Nanobody replacements against a DUF3224 domain-containing protein

The surface this nanobody covers on its target, a DUF3224 domain-containing protein, combines strands bearing aromatic side chains with loops rich in isoleucine and aspartate. The binder's CDR3 lies across the strands, while CDR1, CDR2 and part of the framework meet the loops. All structures and binding outcomes here are computed predictions, and none comes from an experiment.

Target: MEARATFSSKNFKPTDLTPTPEITTGLPVSISSMEKSYTGAIDGISSTAFTAAFDQASRRGSYIAMESFKGTVNGVEGSFNFIHSASTTGIDRADEFFCIVGGSGTDGLKGISGSGGITIDIDGTHHIWLNYHLE

Starting nanobody: QVQLQESGGGLVQAGGSLRLSCAASGTILYLGTNGWYRQAPGKQREWVAGINPEGRTKYADFVKGRFTISRDNAKNTVFLQMNSLKPEDTAVYYCNRIPFLEWLYPYPWGKGTQVTVSS

The two are predicted to dock like this:
């Protein structure tokens, strides 16, 4: 099954979370949160746990995100987690990964699993899609 | 450091034409998606046109058919050809690119280039 939407982000908040033991590298790890709103066949909101090692000056780095989504997928109500990650040399999206966390579905989305992706359109619009199964 | 510099603005009569240029340093423009934006006094900045690495273009409804975005990869420059200009096109024009992490690390805006269309 396939579902597509656009999304926007808001309420980006850095955190003070510092993993132990503390280890210094060439790029500090940041841990942040944000909210996302989805419109389309995926309709609802998510809370994002966002981890990045990113050089602001060169705009190079990588991120890992855990999403907690609640809403509807193709009209079916529930919640689930999905993960995504990517890297950049400042101008691209590379090393992309996206999957639905198996076992995380609730209500009508219980048993949801699969994959998906994110793109950014020429006008800056953020797109998401899911390729999923319901058990 | 990424720097984008706009040029080519000026005063023109309605129906006239201008060509804007966006020169970049510290980045390779054709490897990312670039856009033109404009801001009239007292209004919010709005997207005008964009071009992606594959050369695919997109235009806002209010300017399609009159404006053309293009680029010269060898000169690391993006252009906006503006034809059939109207007084409502009067604005400061900016170029920018879509960042990887827009919500965390947006590109800074340049000074822009003023376009003034007299009636």
């Amino acid at each position: 099954m396939e579902a597509r939407a656009t999304f926007s982000s808001k309420n980006f908040k850095p955190t003070d979370l510092t993993p132990t033991p503390e280890i210094t590298t060439g790029l500090p790890v940041s841990i942040s949160s944000m909210e996302k709103s989805y419109t389309g066949a995926i309709d609802g909101i998510s809370s994002t746990a966002f981890t990045a090692a990113f050089d602001q000056a060169s705009r190079r780095g990588s991120y890992i995100a855990m999403e907690s989504f609640k809403g509807t997928v193709n009209g079916v109500e529930g919640s689930f987690n999905f993960i995504h990650s990517a890297s950049t040399t400042g101008i691209d999206r590379a090393d992309e990964f996206f999957c639905i966390v198996g076992g995380s579905g609730t209500d009508g989305l219980k048993g949801i699993s699969g994959s998906g992706g994110i793109t950014i359109d020429i006008d800056g619009t953020h797109h998401i899609w899911l390729n999923y199964h319901l058990e | 450091q990424v720097q984008l510099q706009e040029s080519g603005g000026g005063l023109v009569q309605a129906g006239g034409s201008l060509r804007l240029s966006c020169a970049a340093s510290g980045t390779i423009l054709y490897l990312g998606t670039n856009g033109w934006y404009r801001q009239a006094p007292g209004k919010q900045r709005e997207w005008v046109a964009g071009i992606n690495p594959e050369g695919r273009t997109k235009y806002a409804d209010f300017v399609k058919g009159r404006f053309t975005i293009s680029r010269d990869n060898a000169k690391n420059t993006v252009f906006l050809q503006m034809n059939s200009l109207k007084p409502e096109d009067t604005a400061v024009y900016y170029c920018n690119r879509i960042p990887f992490l827009e919500w965390l690390y947006p590109y800074p805006w340049g000074k822009g280039t003023q376009v003034t269309v007299s009636s």

Numbering runs sequentially along each chain, without an antibody scheme, and residues are the binder's unless marked as the target's. Each round is built on and compared with the current lead, initially the starting nanobody.

1. What does p.Leu101Asn do in CDR3? Prediction: The variant underperforms in silico. Leu101 rests against target Phe50, Phe54 and Tyr63, whereas Asn101 only grazes target Thr88, Arg93, Ile120 and His126. Phe100 also loses target Tyr63 and Ala86. Gains elsewhere, including a salt bridge from Glu102 to target Lys36, apparently do not offset this rearrangement.

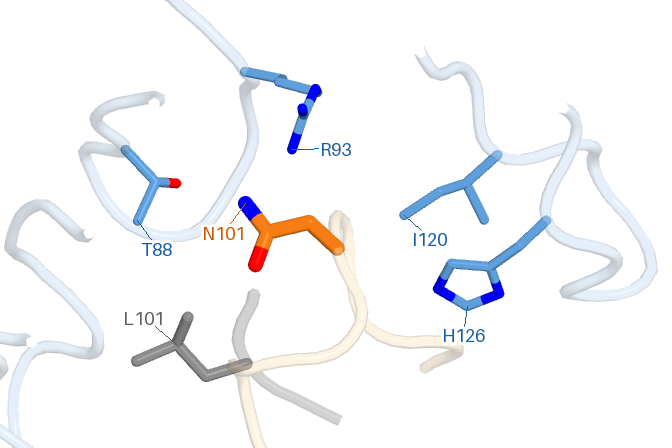
Replacement p.Leu101Asn, old side chain gray and new orange, with target Thr88, Arg93, Ile120 and His126 in blue. The close-ups each come from a single predicted structure, whose polar contacts are dashed; the text goes by what most predictions agree on, which may be fewer bonds.

2. How does p.Leu31Ile + p.Asn52Met + p.Pro106Trp fare? Prediction: It is strongly deleterious in the model. In the current lead, Leu31 of CDR1 touches target Ile91, Asn52 of CDR2 touches target Ile122, and Pro106 of CDR3 makes a backbone hydrogen bond to target Arg59. The variant cannot be placed reliably, so contacts do not reveal which replacement is responsible.

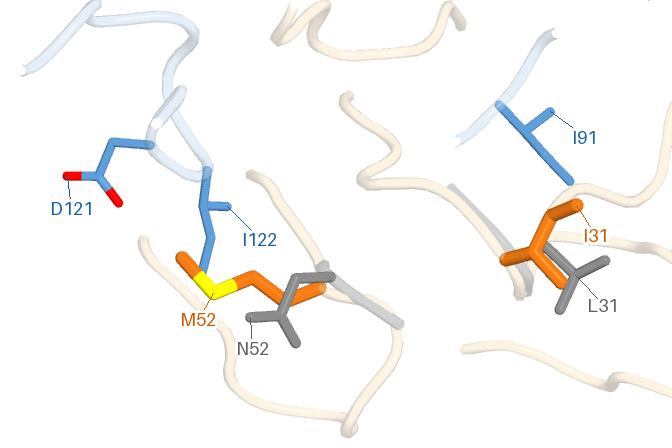
Replacements p.Leu31Ile + p.Asn52Met overlaid on the earlier pose, with target Ile91, Asp121 and Ile122.

3. What follows from p.Ile51Asp + p.Thr57Ile + p.Tyr107Leu? Prediction: This set underperforms badly in silico. Ile51 and Thr57 of CDR2 only brush target Ile122, while Tyr107 of CDR3 lies against target Arg59 and hydrogen-bonds to the backbone of target Gly90. No dependable pose emerges. Position 51 usually faces a nanobody's core, so a charge there might disturb the fold.

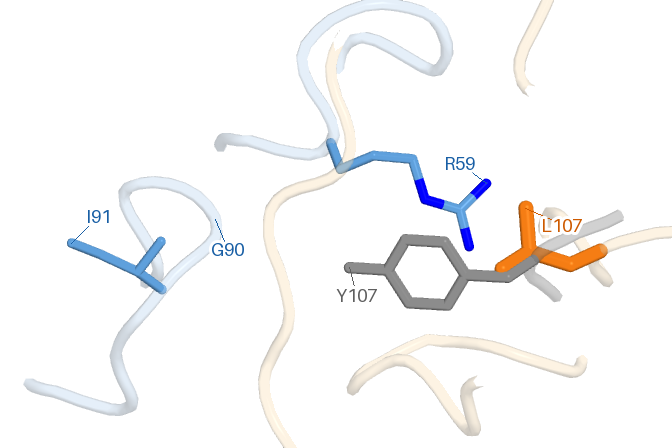
Replacement p.Tyr107Leu with target Arg59, Gly90 and Ile91.

4. How does CDR3 respond to p.Phe100Pro + p.Glu102Asp + p.Leu104Ile? Prediction: The combination is expected to be neutral. Phe100 contacts target Phe54, Tyr63, Ala86, Ser87, Thr88 and Arg93, whereas proline meets the target loop from Gly90 to Asp92. Asp102 adds hydrogen bonds to target Ser9 and His126, and position 104 moves from target Phe12 to Phe54. The new contacts may balance the loss of the ring.

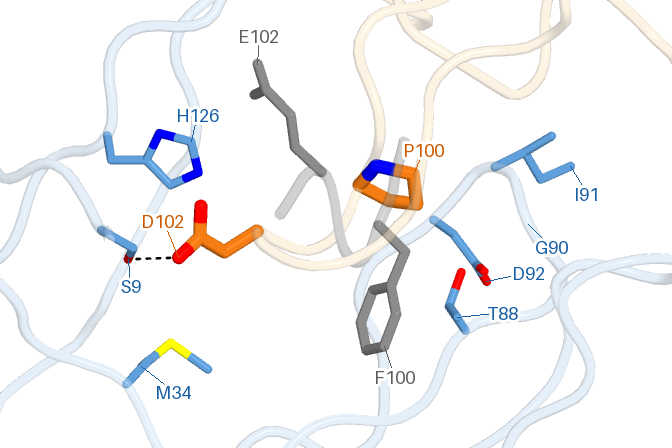
Replacements p.Phe100Pro + p.Glu102Asp with target Ser9, Gly90, Ile91, Asp92 and His126.

5. What about p.Glu102Asn alone? Prediction: It is neutral in silico. Glu102 skims target Gly124 and His126, and the shorter, uncharged asparagine settles against that histidine. The negative charge seems dispensable here.

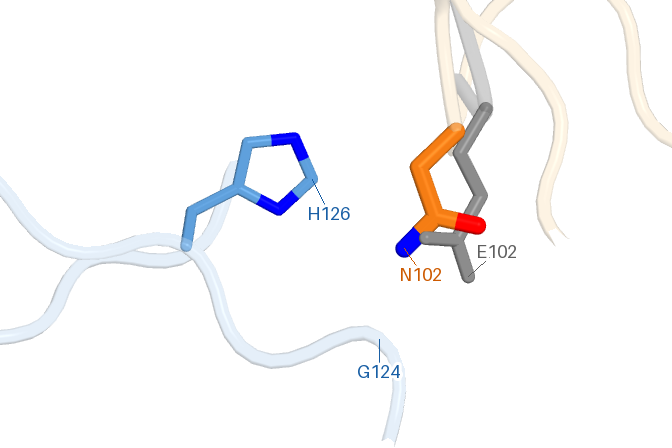
Replacement p.Glu102Asn with target Gly124 and His126.

6. What is the effect of p.Tyr105Phe in CDR3? Prediction: The computed effect is neutral. Phenylalanine keeps the packing against target Phe54 and Gln56 and the backbone hydrogen bond to target Arg59, and now also leans on that arginine. The tyrosine hydroxyl appears to contribute little.

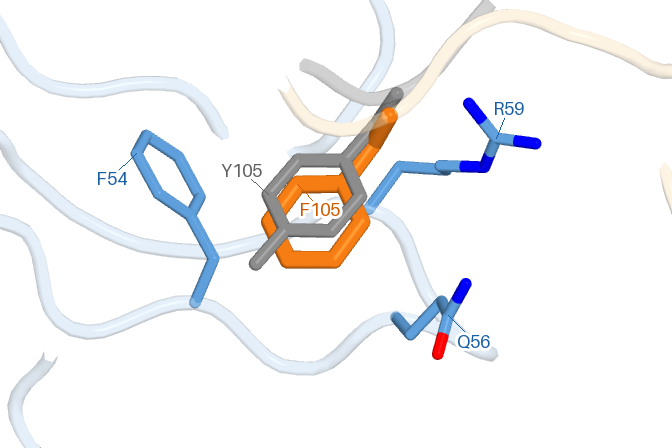
Replacement p.Tyr105Phe with target Phe54, Gln56 and Arg59.

7. How does p.Leu31Ile + p.Gly50Arg + p.Ile98Phe compare? Prediction: It underperforms by a wide margin in silico. Beforehand, Leu31 meets target Ile91, Gly50 of CDR2 scarcely reaches target Ile122, and Ile98 of CDR3 sits against target Gly124. The variant has no trustworthy pose. Added bulk at 50 or 98 could cause crowding, but neither is tested alone.

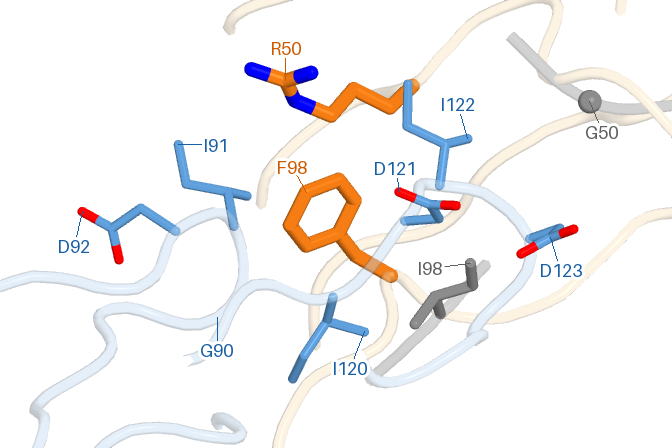
Replacements p.Gly50Arg + p.Ile98Phe with target Gly90 to Asp92 and Ile120 to Asp123.

8. What happens with p.Tyr107Asn? Prediction: The replacement is modelled as neutral, and the starting nanobody remains the current lead. Asparagine loses the hydrogen bond to target Gly90 and most contact with target Arg59, which now lies near the like-charged binder Arg97. The tyrosine's contacts thus seem inessential.

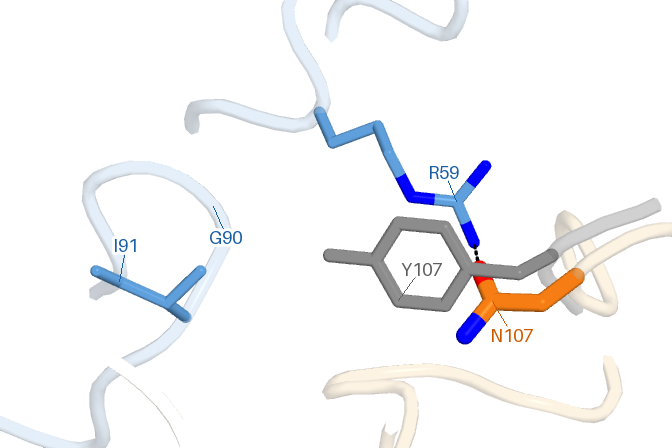
Replacement p.Tyr107Asn with target Arg59, Gly90 and Ile91.

9. What follows from p.Leu31Val + p.Glu102Lys + p.Tyr105Leu? Prediction: The variant outperforms in silico and becomes the current lead. Val31 retains target Ile91, and Lys102 rests on target His126. Leu105 preserves the tyrosine's contacts and adds packing against target Arg59. Nearby, Leu104 gains target Phe54 and a backbone hydrogen bond to target Gln56, while Tyr107 hydrogen-bonds to target Arg59. CDR3 may sit more snugly, though no single replacement can take the credit.

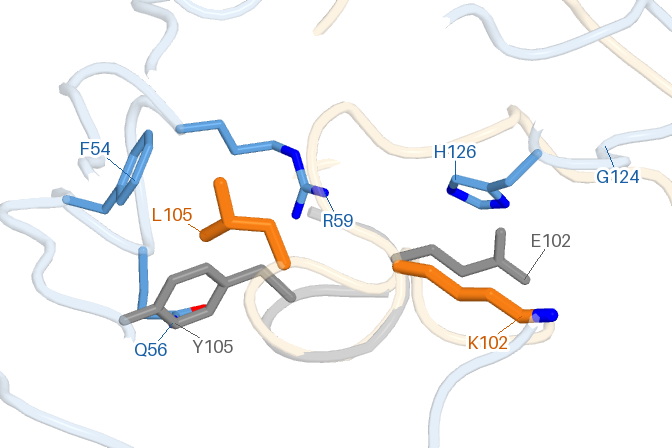
Replacements p.Glu102Lys + p.Tyr105Leu with target Phe54, Gln56, Arg59 and His126.

10. How does p.Phe100Ile + p.Leu101Asp + p.Leu105Gly fare? Prediction: A severely deleterious effect is computed. All the replaced side chains touch target Phe54, and Phe100 and Leu101 also reach target Tyr63. The variant's placement is uncertain. Stripping nonpolar surface while bringing a charge toward aromatic rings is a plausible cause, and glycine may also loosen the loop.

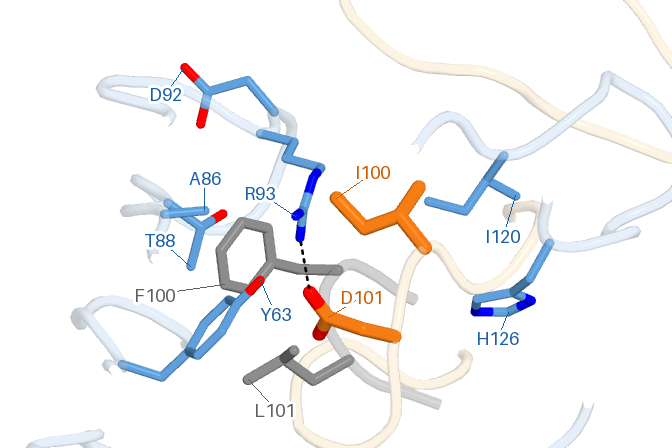
Replacements p.Phe100Ile + p.Leu101Asp with target Tyr63, Ala86, Thr88 and Arg93.

11. What does p.Val31Leu + p.Asn52Asp + p.Phe100Leu do? Prediction: It underperforms the current lead in silico. Positions 31 and 52 keep target Ile91 and Ile122 respectively, but Leu100 leaves the phenylalanine's site for target Ile91 and Asp92. The hydrogen bonds gained in round 9 disappear. Losing the ring may matter, although round 4 shows that its loss can be tolerated alongside other replacements.

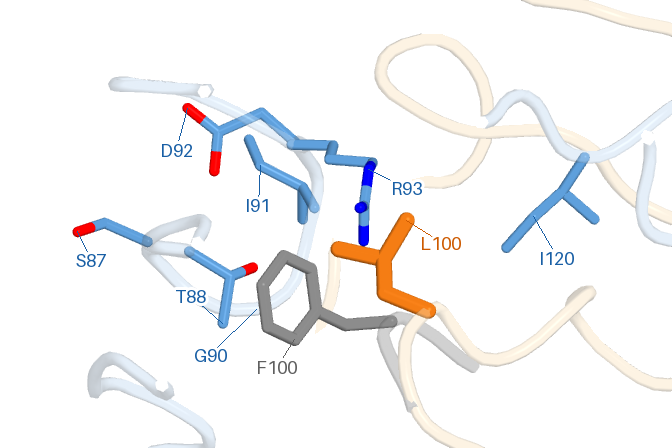
Replacement p.Phe100Leu with target Thr88, Ile91, Asp92 and Arg93.

12. How does p.Arg56Tyr + p.Leu105Phe + p.Pro106Val compare? Prediction: The set is expected to be deleterious. Position 56 in CDR2 only grazes target Ile122, before and after. Phe105 keeps the leucine's packing, but positions 105 and 106 lose their backbone hydrogen bonds to target Arg59. Since Phe105 keeps its bond in round 6, removing the rigid proline may be what shifts the backbone.

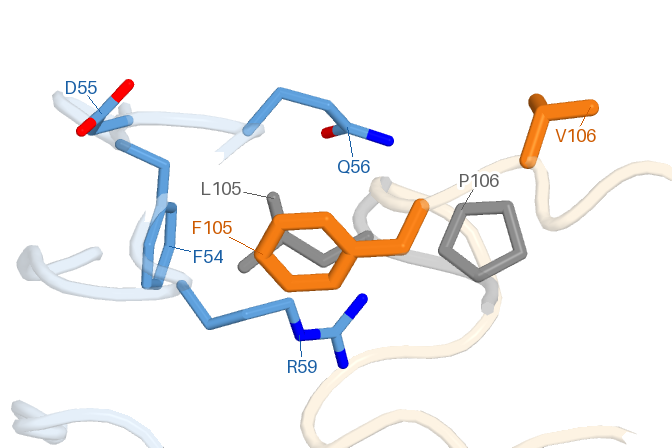
Replacements p.Leu105Phe + p.Pro106Val with target Phe54, Asp55, Gln56 and Arg59.

13. What is the effect of p.Asn52Trp in CDR2? Prediction: It is strongly deleterious in silico. Asn52 lies against target Ile122, and the tryptophan variant yields no credible pose. The large indole probably lacks room beside this target loop.

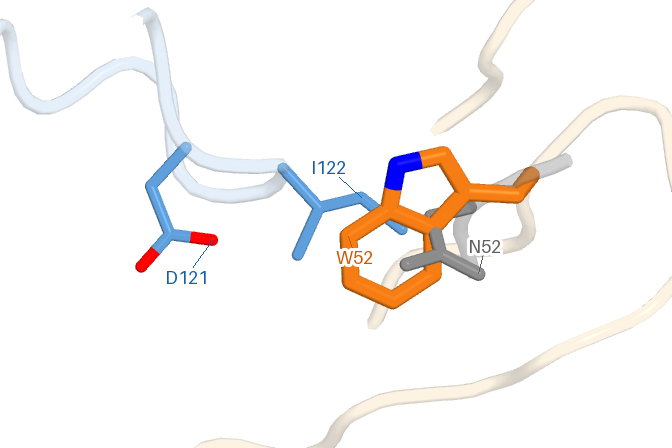
Replacement p.Asn52Trp with target Asp121 and Ile122.

14. What does p.Leu101Asn do in the current lead? Prediction: It is computed to be beneficial and is carried forward. Asn101 gives up the leucine's contact with target Tyr63 but stays against target Phe50 and Phe54, while Trp103 gains target Lys10. In round 1, the same side chain leaves this patch. The round 9 replacements presumably help hold it in place, though the contacts do not explain why it surpasses leucine.

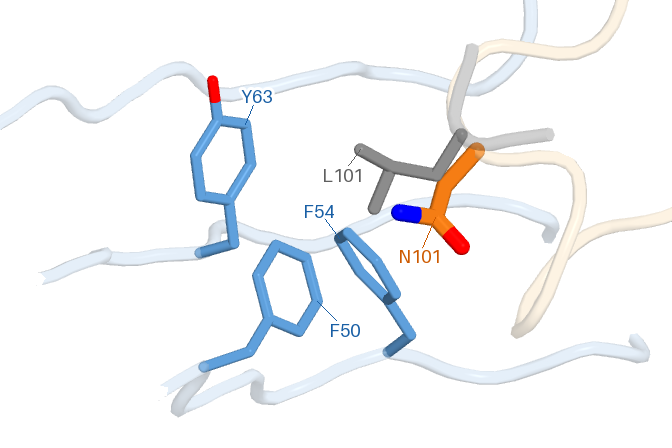
Replacement p.Leu101Asn with target Phe50, Phe54 and Tyr63.

15. What happens with p.Ile51Trp + p.Ile98Val + p.Leu105Met? Prediction: The variant greatly underperforms in silico. In the current lead, Ile51 hardly meets target Ile122, Ile98 touches target Gly124, and Leu105 engages target Phe54, Gln56 and Arg59. Without a reliable new pose the cause stays open, although tryptophan at 51 could strain the nanobody's core.

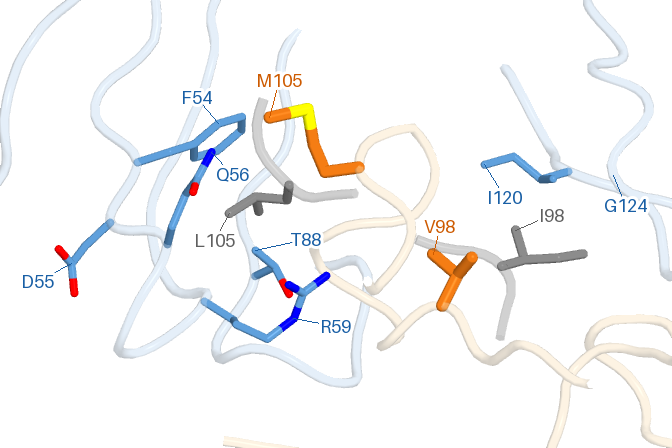
Replacements p.Ile98Val + p.Leu105Met overlaid on the earlier pose, with target Phe54, Gln56, Arg59 and Gly124.

16. What about p.Leu105Val alone? Prediction: The modelled effect is highly deleterious. Leu105 packs against target Phe54, Gln56 and Arg59, with a backbone hydrogen bond to the arginine, whereas the valine variant cannot be positioned with confidence. Tyrosine, phenylalanine and leucine all make such contacts, so valine may be too short, or may branch too close to the backbone.

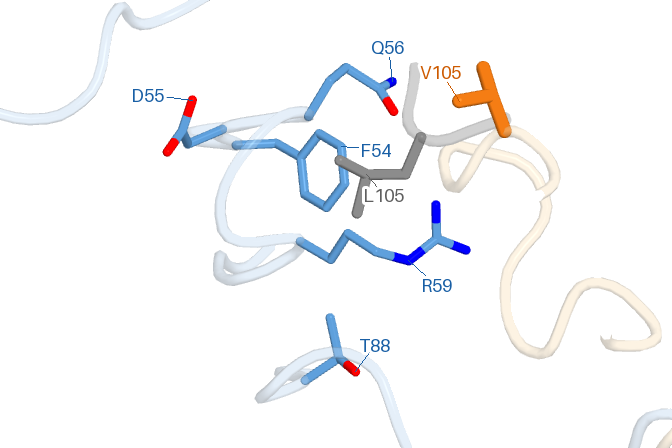
Replacement p.Leu105Val with target Phe54, Gln56 and Arg59.

The best design overall comes from round 14 and carries p.Leu31Val + p.Leu101Asn + p.Glu102Lys + p.Tyr105Leu. It far outperforms the starting nanobody in silico, and its interface is predicted with moderate confidence.

Final nanobody: QVQLQESGGGLVQAGGSLRLSCAASGTILYVGTNGWYRQAPGKQREWVAGINPEGRTKYADFVKGRFTISRDNAKNTVFLQMNSLKPEDTAVYYCNRIPFNKWLLPYPWGKGTQVTVSS

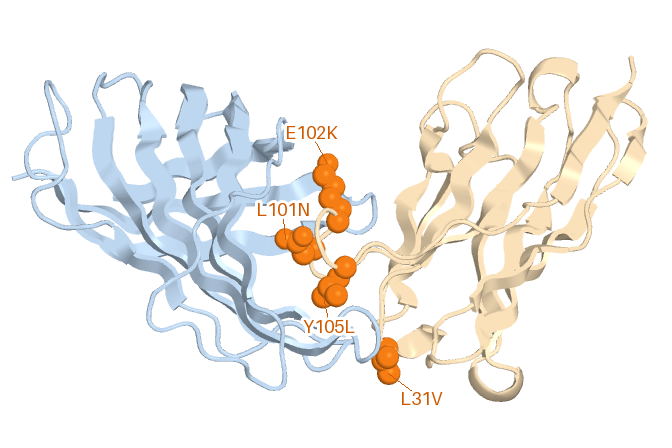
The final complex, target pale blue and binder pale orange, with side chains that differ from the start as orange spheres.

The predictions favor a CDR3 that covers the target's aromatic strands. Phe100 reaches target Phe54 and Tyr63, Trp103 covers target Phe12 and Met34 and hydrogen-bonds to target Ser9, and Leu104 spans target Phe12, Phe50 and Phe54. Position 105 suits leucine or an aromatic ring, followed by Pro106, with both making backbone hydrogen bonds to target Arg59. Position 101 depends on context: leucine is preferred in the starting nanobody, and asparagine alongside Val31, Lys102 and Leu105. Positions 102 and 107 appear more tolerant.

At the target's loops, the favored design keeps modest side chains, with Val31 on target Ile91, Thr33 and Asn52 on target Ile122, and Ile98 on target Gly124, plus a salt bridge from Lys58 to target Asp121. The predictions most clearly disfavor tryptophan at 52 and valine at 105. With less certainty, because the replacements come in groups, they also argue against bulk at 50 or 98, charge or bulk at 51, aspartate at 101 and the loss of Pro106.